# A nanobody against ribose-5-phosphate isomerase B

Target, ribose-5-phosphate isomerase B: MLFFANDHAGVKLKNVLLQYCLDNHIEHSDLGVSSDSKVDYPDVADLLCKEISLEKESKGILICGSGIGMSIAANRYGHIRAALCLNPYMSILSRKHNDANVLCLGERLIGNEIAIAIVESFLYTDFEGDRHIQRVAKLSGNI

Starting nanobody, numbered sequentially like the target: QVQLQESGGGLVQPGGSLRLSCAASGTTIANRFVGWYRQAPGKERELVASIFSGGITIYAESVEGRFTISRDNVKNTLYLQMNSLKPEDTAMYYCRDLRTKSWGQGTQVTVSS

The predicted pose of the binder on its target:
């Protein structure tokens, strides 16, 4: 399952990505918020991070103006590995090396075609495992 | 079922050029997430270049500026134009549908004086 959540600054980009999911038959769930809703980004991040399950291998996409606050907030959770990505190369590496399960995007920082490429990289790049397994496991300790 | 068939490999001198082709059948290649990988002897497969469904392209650092990925929706074919070839570009080259993770059978490229 792929979850989406956004603050007021990420509504347009979320809608572009939701349409991409519909066009490509990608199962997804939109957790909000709708246009013009004023919400605090930590509350949006909390909503999405609570839906993410390591057992079910669910993934999430958090969208705000820059993506930075979403990344900070989401990484407070021990089961979350949130990556702020500005290009497809970052998204590929976040999956291959860091086993990221949450993608953070900034609507004001990236265009629609770049955002789609980042999301495709995130969805379809496998974690490499090997030497990265032990390193990633340390991220969940003492949060 | 997507079937991918590479061609265009061969022996070439350093500084030379080759154009690889990947013919797709069982689907159209337009608007697909597709790319080229390579595997040198004793090494892991590595990404060379990709085209995303929206048309954005990416390249491995080692080939950027020398290689160009493209597709022809009429011929239903993915291409890799390889210029300024180096001995380290010697590998088996594969095309791949990155969403379905389907592989072609590969075409050998050998760069040697």
């Amino acid at each position: 399952m792929l979850f989406f959540a956004n603050d007021h600054a990420g509504v347009k980009l979320k809608n572009v990505l939701l349409q991409y999911c519909l066009d490509n038959h990608i199962e997804h769930s939109d957790l909000g918020v709708s246009s013009d809703s004023k919400v605090d980004y930590p509350d949006v991040a909390d909503l999405l991070c609570k839906e993410i399950s390591l057992e079910k291998e669910s993934k999430g996409i958090l969208i705000c103006g820059s993506g930075i606050g979403m990344s900070i907030a989401a990484n407070r959770y021990g089961h979350i590995r949130a990556a702020l990505c500005l290009n497809p190369y970052m998204s590929i590496l976040s999956r291959k090396h860091n086993d990221a399960n949450v993608l953070c995007l900034g609507e004001r920082l990236i265009g629609n075609e770049i955002a789609i490429a980042i999301v495709e990289s995130f969805l379809y790049t496998d974690f490499e495992g090997d030497r990265h397994i032990q390193r990633v496991a340390k991220l969940s300790g003492n949060i | 079922q997507v079937q991918l068939q590479e061609s265009g490999g061969g022996l070439v001198q350093p500084g030379g050029s080759l154009r690889l082709s990947c013919a797709a059948s069982g689907t159209t290649i337009a608007n697909r997430f597709v790319g080229w990988y390579r595997q040198a002897p004793g090494k892991e497969r590595e990404l060379v270049a990709s085209i995303f469904s929206g048309g954005i392209t990416i390249y491995a650092e080692s080939v950027e500026g020398r290689f160009t990925i493209s597709r022809d929706n009429v011929k239903n074919t993915l291409y890799l134009q390889m210029n300024s070839l180096k001995p380290e570009d010697t590998a088996m080259y594969y095309c791949r549908d990155l969403r379905t993770k389907s592989w072609g059978q590969g075409t050998q490229v050998t760069v040697s004086s």

Every structure and every statement about binding here came from computation, not from experiment.

## CDR2 and its neighbours in CDR1 and CDR3

The first variant combined F52Y, I56V and L98V, and was predicted to bind better than the starting design. The binder's Tyr52 lay where Phe52 had, against the target's Pro88, Ala117, Glu120 and Ser121, and added a hydrogen bond to Ser121. The smaller Val56 still reached the target's Glu113, Ile114 and Ala117, while residue 98 only grazed Tyr124, as before. The new bond may have helped, but no mutation was tested alone. This variant became the reference.

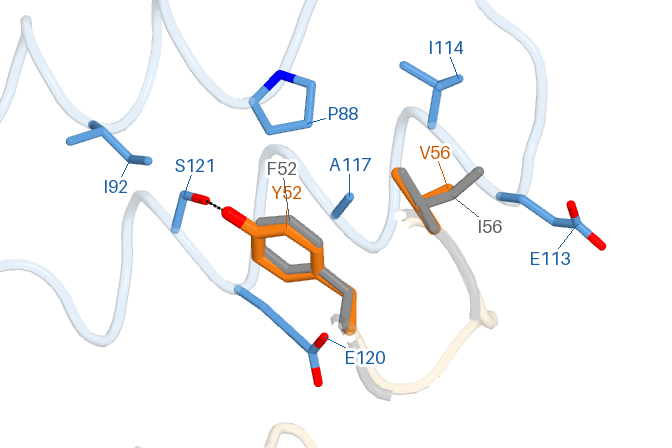
F52Y and I56V near the target's Pro88, Ile114, Ala117 and Ser121, with old side chains gray, new ones orange and target residues blue. Throughout, dashed lines are the polar contacts of just the one model drawn; a bond that most other predictions lack is treated as absent in the text.

With F33M, I58H and R99L, the nanobody was predicted to bind far worse, and no reliable complex emerged. In the reference, the binder's Phe33 rested against the target's Glu120 and Tyr124, and Ile58 against Pro88. Its Arg99 touched and hydrogen bonded to both Asn24 and Tyr124. Three contact points changed at once, so the loss could not be traced to one.

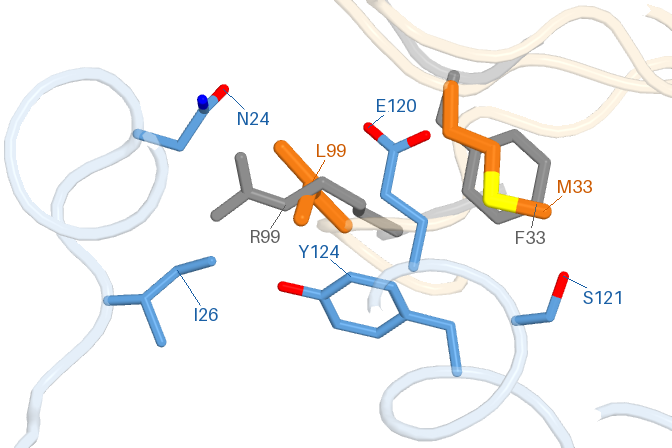
R99L and F33M beside the target's Asn24, Glu120 and Tyr124.

F33V, G54Q and R99S also gave a variant predicted to bind far worse. The binder's Val33 still met Glu120 and Tyr124 on the target, but Ser99 lost the arginine's hydrogen bonds and touched only Tyr124. The nanobody shifted: its Tyr52 left Pro88, Ala117 and Glu120 for Ile92 and a hydrogen bond to Thr125, and Gln54 brushed the vacated patch. Smaller side chains at 33 and 99 may have let it slide.

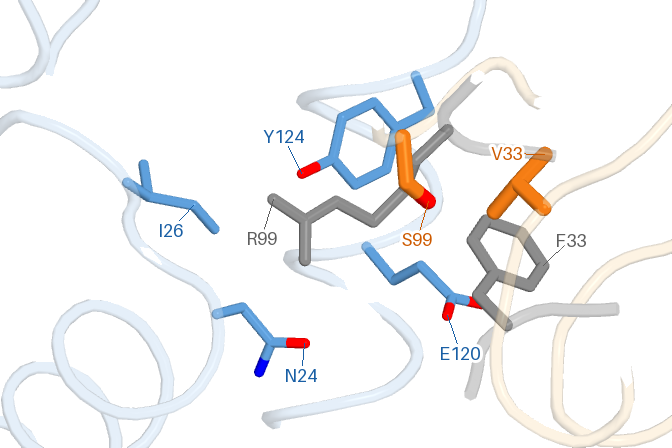
R99S and F33V with the target's Asn24, Ile26, Glu120 and Tyr124.

A variant carrying F33I, G54D and R99M was predicted to bind far worse and could not be placed with certainty. The binder gave up the ring at 33 and the hydrogen bond donors at 99. Its Gly54 had also sat near the target's Glu113, where an aspartate could plausibly be repelled.

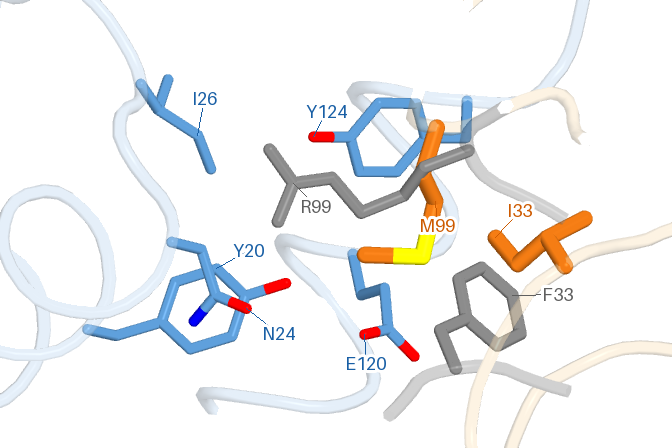
R99M and F33I near the target's Tyr20, Asn24, Glu120 and Tyr124.

Next came F33W, Y52I and R99I, predicted to bind far worse, again without a dependable model. Binder position 33 stayed aromatic but grew, and 99 became nonpolar. A branched isoleucine at 52 probably could not cover the target's Pro88, Ala117, Glu120 and Ser121 as the flat ring had.

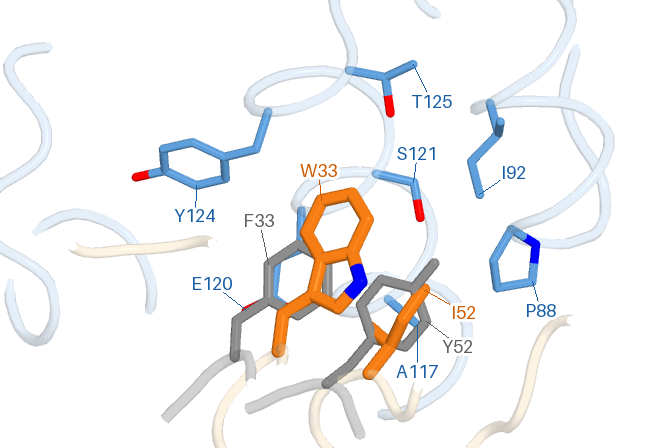
Y52I and F33W among the target's Pro88, Ala117, Ser121 and Tyr124.

Y52R, S53H and G54S, all in CDR2, yielded a nanobody predicted to bind far worse, its position on the target unresolved. Besides the ring at 52, this removed the binder's Ser53, which had hydrogen bonded to the target's Glu120 through both backbone and side chain. Histidine may have been too large to reproduce that short-range grip.

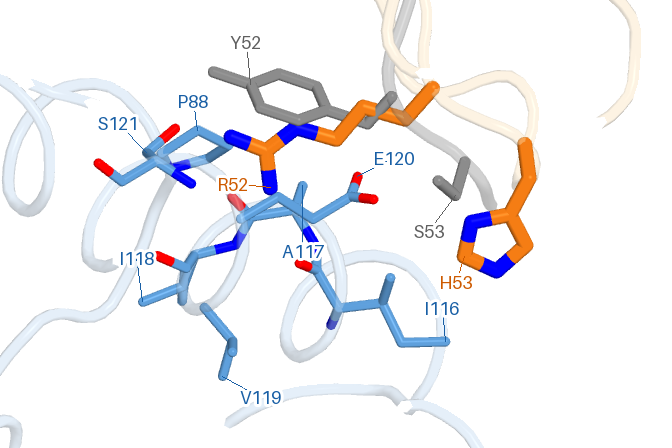
Y52R and S53H, laid onto the reference pose, near the target's Pro88, Ala117, Glu120 and Ser121.

## The side chains facing Glu120 and Tyr124

The variant with F33Y, Y52F and V98E was predicted to bind better. The binder's Tyr33 kept the contacts with Glu120 and Tyr124 and reached the target's Ser121 as well. Phe52 covered the same patch as Tyr52 without its hydrogen bond, suggesting that the ring mattered more than the hydroxyl. Glu98, like Val98, only skimmed Tyr124. The wider reach at 33 was a plausible but unproven cause, and all three mutations entered the reference.

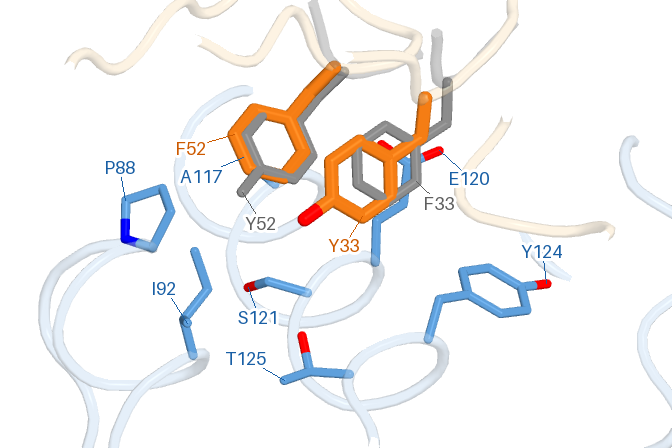
Y52F and F33Y against the target's Pro88, Glu120, Ser121 and Tyr124.

When S53L, V56I and Y59H were introduced, the nanobody was predicted to bind far worse. The binder's Leu53 kept the backbone bond to the target's Glu120 and touched Tyr20, but had no hydroxyl for the side-chain bond. His59 lost the backbone bond that Tyr59 had made to the target's Tyr89. Ile56 made the same contacts as valine, so the missing hydrogen bonds seemed the likelier cause.

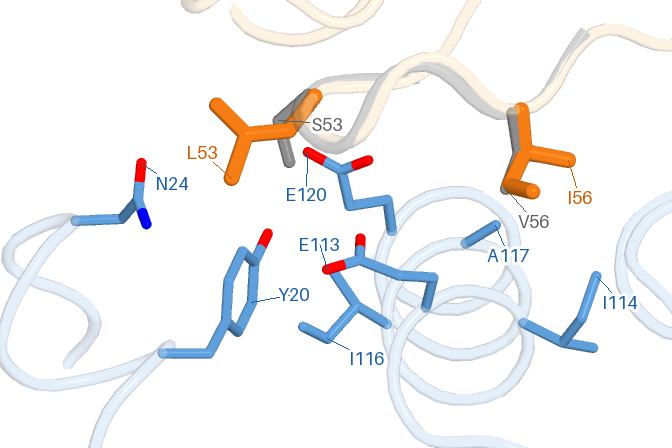
V56I and S53L with the target's Tyr20, Glu113, Ile114, Ala117 and Glu120.

Y33H, V56K and I58M produced a variant predicted to bind far worse, with no trustworthy arrangement of the chains. The binder's Val56 had nestled against the target's Glu113, Ile114 and Ala117, and its Ile58 against Pro88 and Tyr89. These largely nonpolar surfaces may favor compact, branched side chains over long, flexible ones. Histidine also offered a smaller, more polar ring at 33.

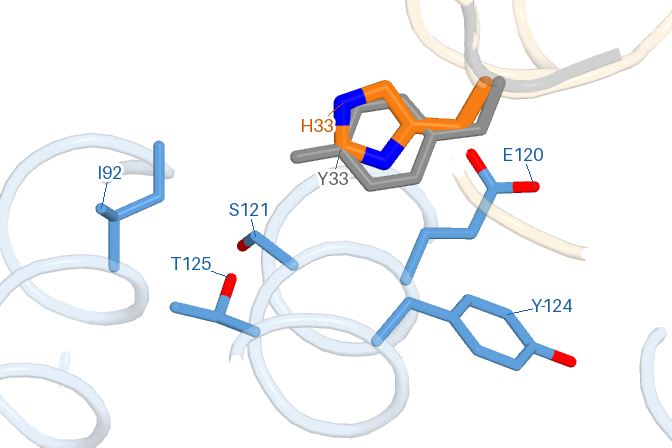
Y33H, superimposed on the reference pose, beside the target's Glu120, Ser121 and Tyr124.

The combination of S53K, I58M and K101D was likewise predicted to bind far worse and gave no convincing complex. The binder's Lys101 had formed a salt bridge with the target's Asp126 and a hydrogen bond to the backbone of Tyr124. Aspartate would be expected to turn that attraction into repulsion. Lysine at 53 complemented Glu120 in charge, but may have been too long to replace serine.

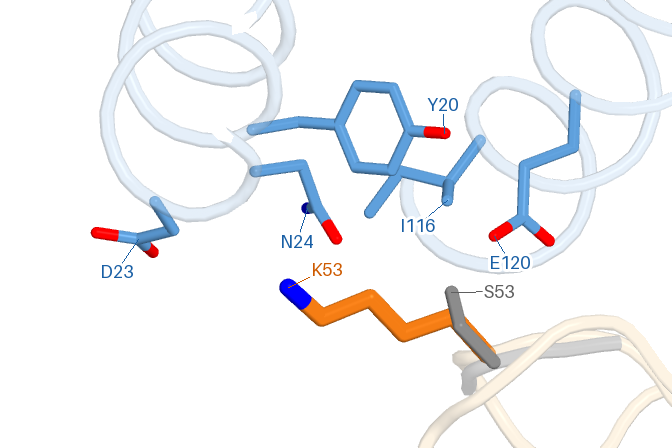
S53K near the target's Tyr20, Asn24 and Glu120.

Carrying Y33H, I58Y and R99T, another variant was predicted to bind far worse, and its placement remained uncertain. The binder again had histidine at 33, while a bulky ring replaced the isoleucine facing the target's Pro88 and Tyr89. Threonine was probably too short to copy Arg99's bond to the backbone of Asn24. Their separate effects were unknown.

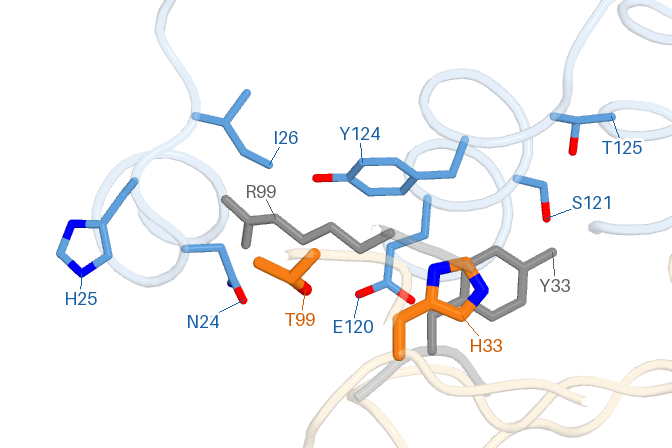
Y33H and R99T with the target's Asn24, Glu120, Ser121 and Tyr124.

## The rim at Glu113 and Asn24, and the patch between

V34M, G54K and T100S gave a nanobody predicted to bind better. The binder's Gly54 had scarcely reached the target's Glu113, whereas Lys54 lay against both Glu113 and Ile116. Lysine's hydrocarbon stem suits isoleucine and its charge suits an acidic neighbourhood, although no salt bridge was seen. Residues 34 and 100 had no lasting contact before or after, making Lys54 the likeliest contributor, though indirect effects were possible. All three were kept in the new reference.

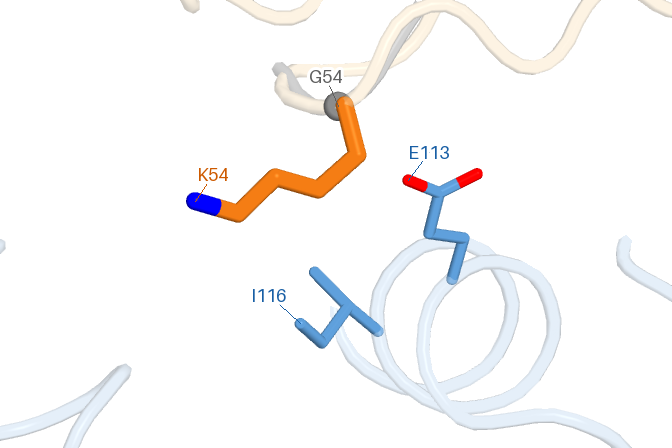
G54K beside the target's Glu113 and Ile116.

With Y33W, F52M and R99F, the variant was predicted to bind far worse. The binder's Trp33 kept the tyrosine's contacts and added the target's Ile92. However, Met52 lost Pro88, Phe99 touched Tyr124 without bonding to Asn24, and the unchanged Lys54 came away from Glu113. A larger ring at 33 apparently could not make up for these losses, and may have contributed to them.

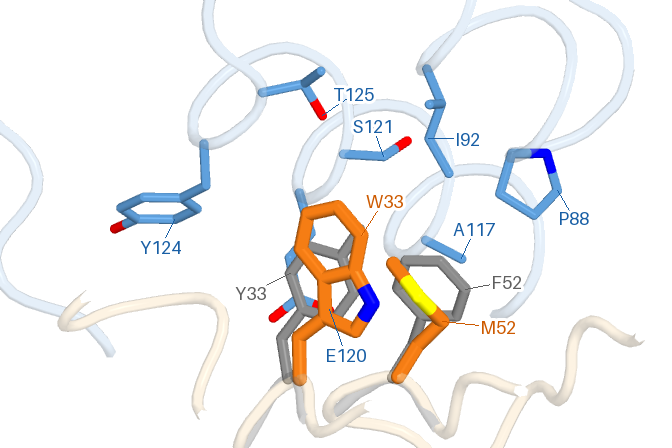
Y33W and F52M among the target's Pro88, Ile92, Glu120, Ser121 and Tyr124.

A nanobody bearing F52N, I58L and E98L was predicted to bind far worse and found no well-defined position. Leucine had occupied binder position 98 at the start, and was a modest change at 58, next to the target's Pro88. Suspicion therefore fell mainly on the small, polar Asn52, since every variant lacking a ring there had fared badly.

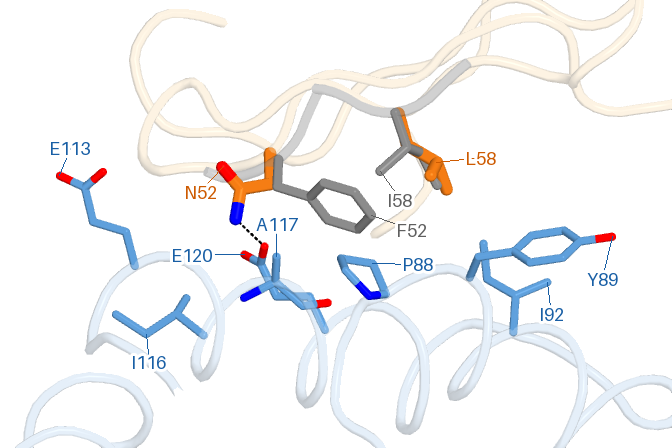
F52N and I58L near the target's Pro88, Tyr89, Ala117 and Glu120.

A30K, T57I and R99Q left the nanobody predicted to bind about as well as the reference, which was retained. Binder residues 30 and 57 made no consistent contact in either form. Gln99 stayed against the target's Tyr124 but lost the bond to the backbone of Asn24. That bond thus seemed dispensable, and the earlier losses involving position 99 may have owed much to the accompanying mutations, which always included one at 33.

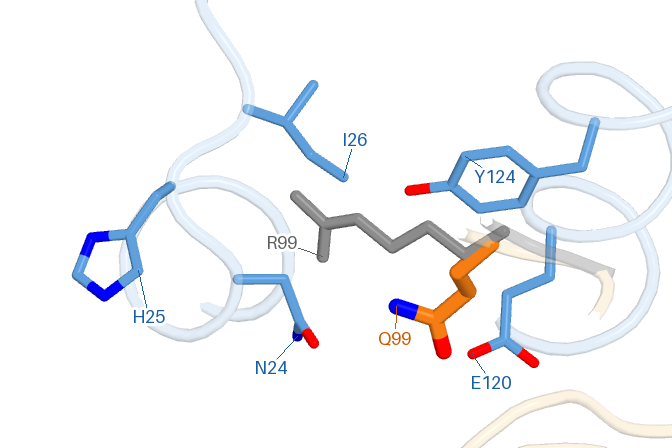
R99Q with the target's Asn24, Ile26 and Tyr124.

## The interface as a whole

The best design carried F33Y, V34M, G54K, I56V, L98E and T100S relative to the start. It was predicted to bind far better than the starting nanobody, with a confidently modelled interface.

Its sequence: QVQLQESGGGLVQPGGSLRLSCAASGTTIANRYMGWYRQAPGKERELVASIFSKGVTIYAESVEGRFTISRDNVKNTLYLQMNSLKPEDTAMYYCRDERSKSWGQGTQVTVSS

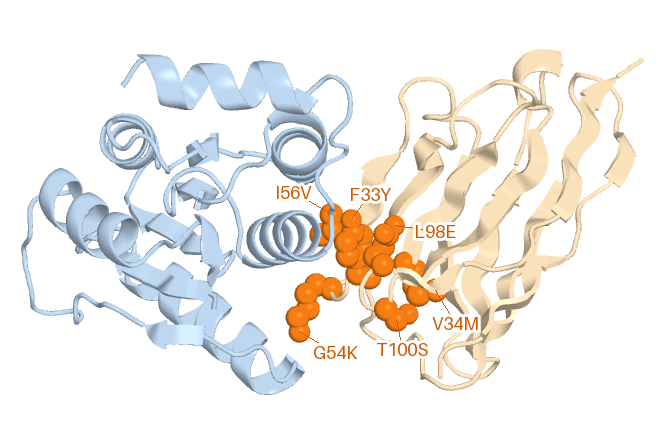
The final complex, with the target pale blue, the binder pale orange and side chains that differ from the start as orange spheres.

The predictions favored two aromatic rings at the centre of the binder: tyrosine or phenylalanine at 33, against the target's Glu120, Ser121 and Tyr124, and either residue at 52, against Pro88, Ala117, Glu120 and Ser121. The best pairing was Tyr33 with Phe52. Next to them, they favored the binder's small Ser53, hydrogen bonded to Glu120.

Around this centre, the preferred binder residues were valine at 56 over the target's Ile114 and Ala117, isoleucine at 58 over Pro88, and lysine at 54 along Glu113 and Ile116. The acidic Asp126 was matched by the binder's Lys101. At 99, a long polar side chain, arginine or glutamine, served against Tyr124, while position 98 accepted quite different residues.

Because mutations always came in groups, the warnings are inferences. The predictions argued against losing either central ring, using histidine or tryptophan at 33, enlarging Ser53, replacing Ile58, or putting an acidic residue at 54 or 101, where the binder faces the target's own negative charges.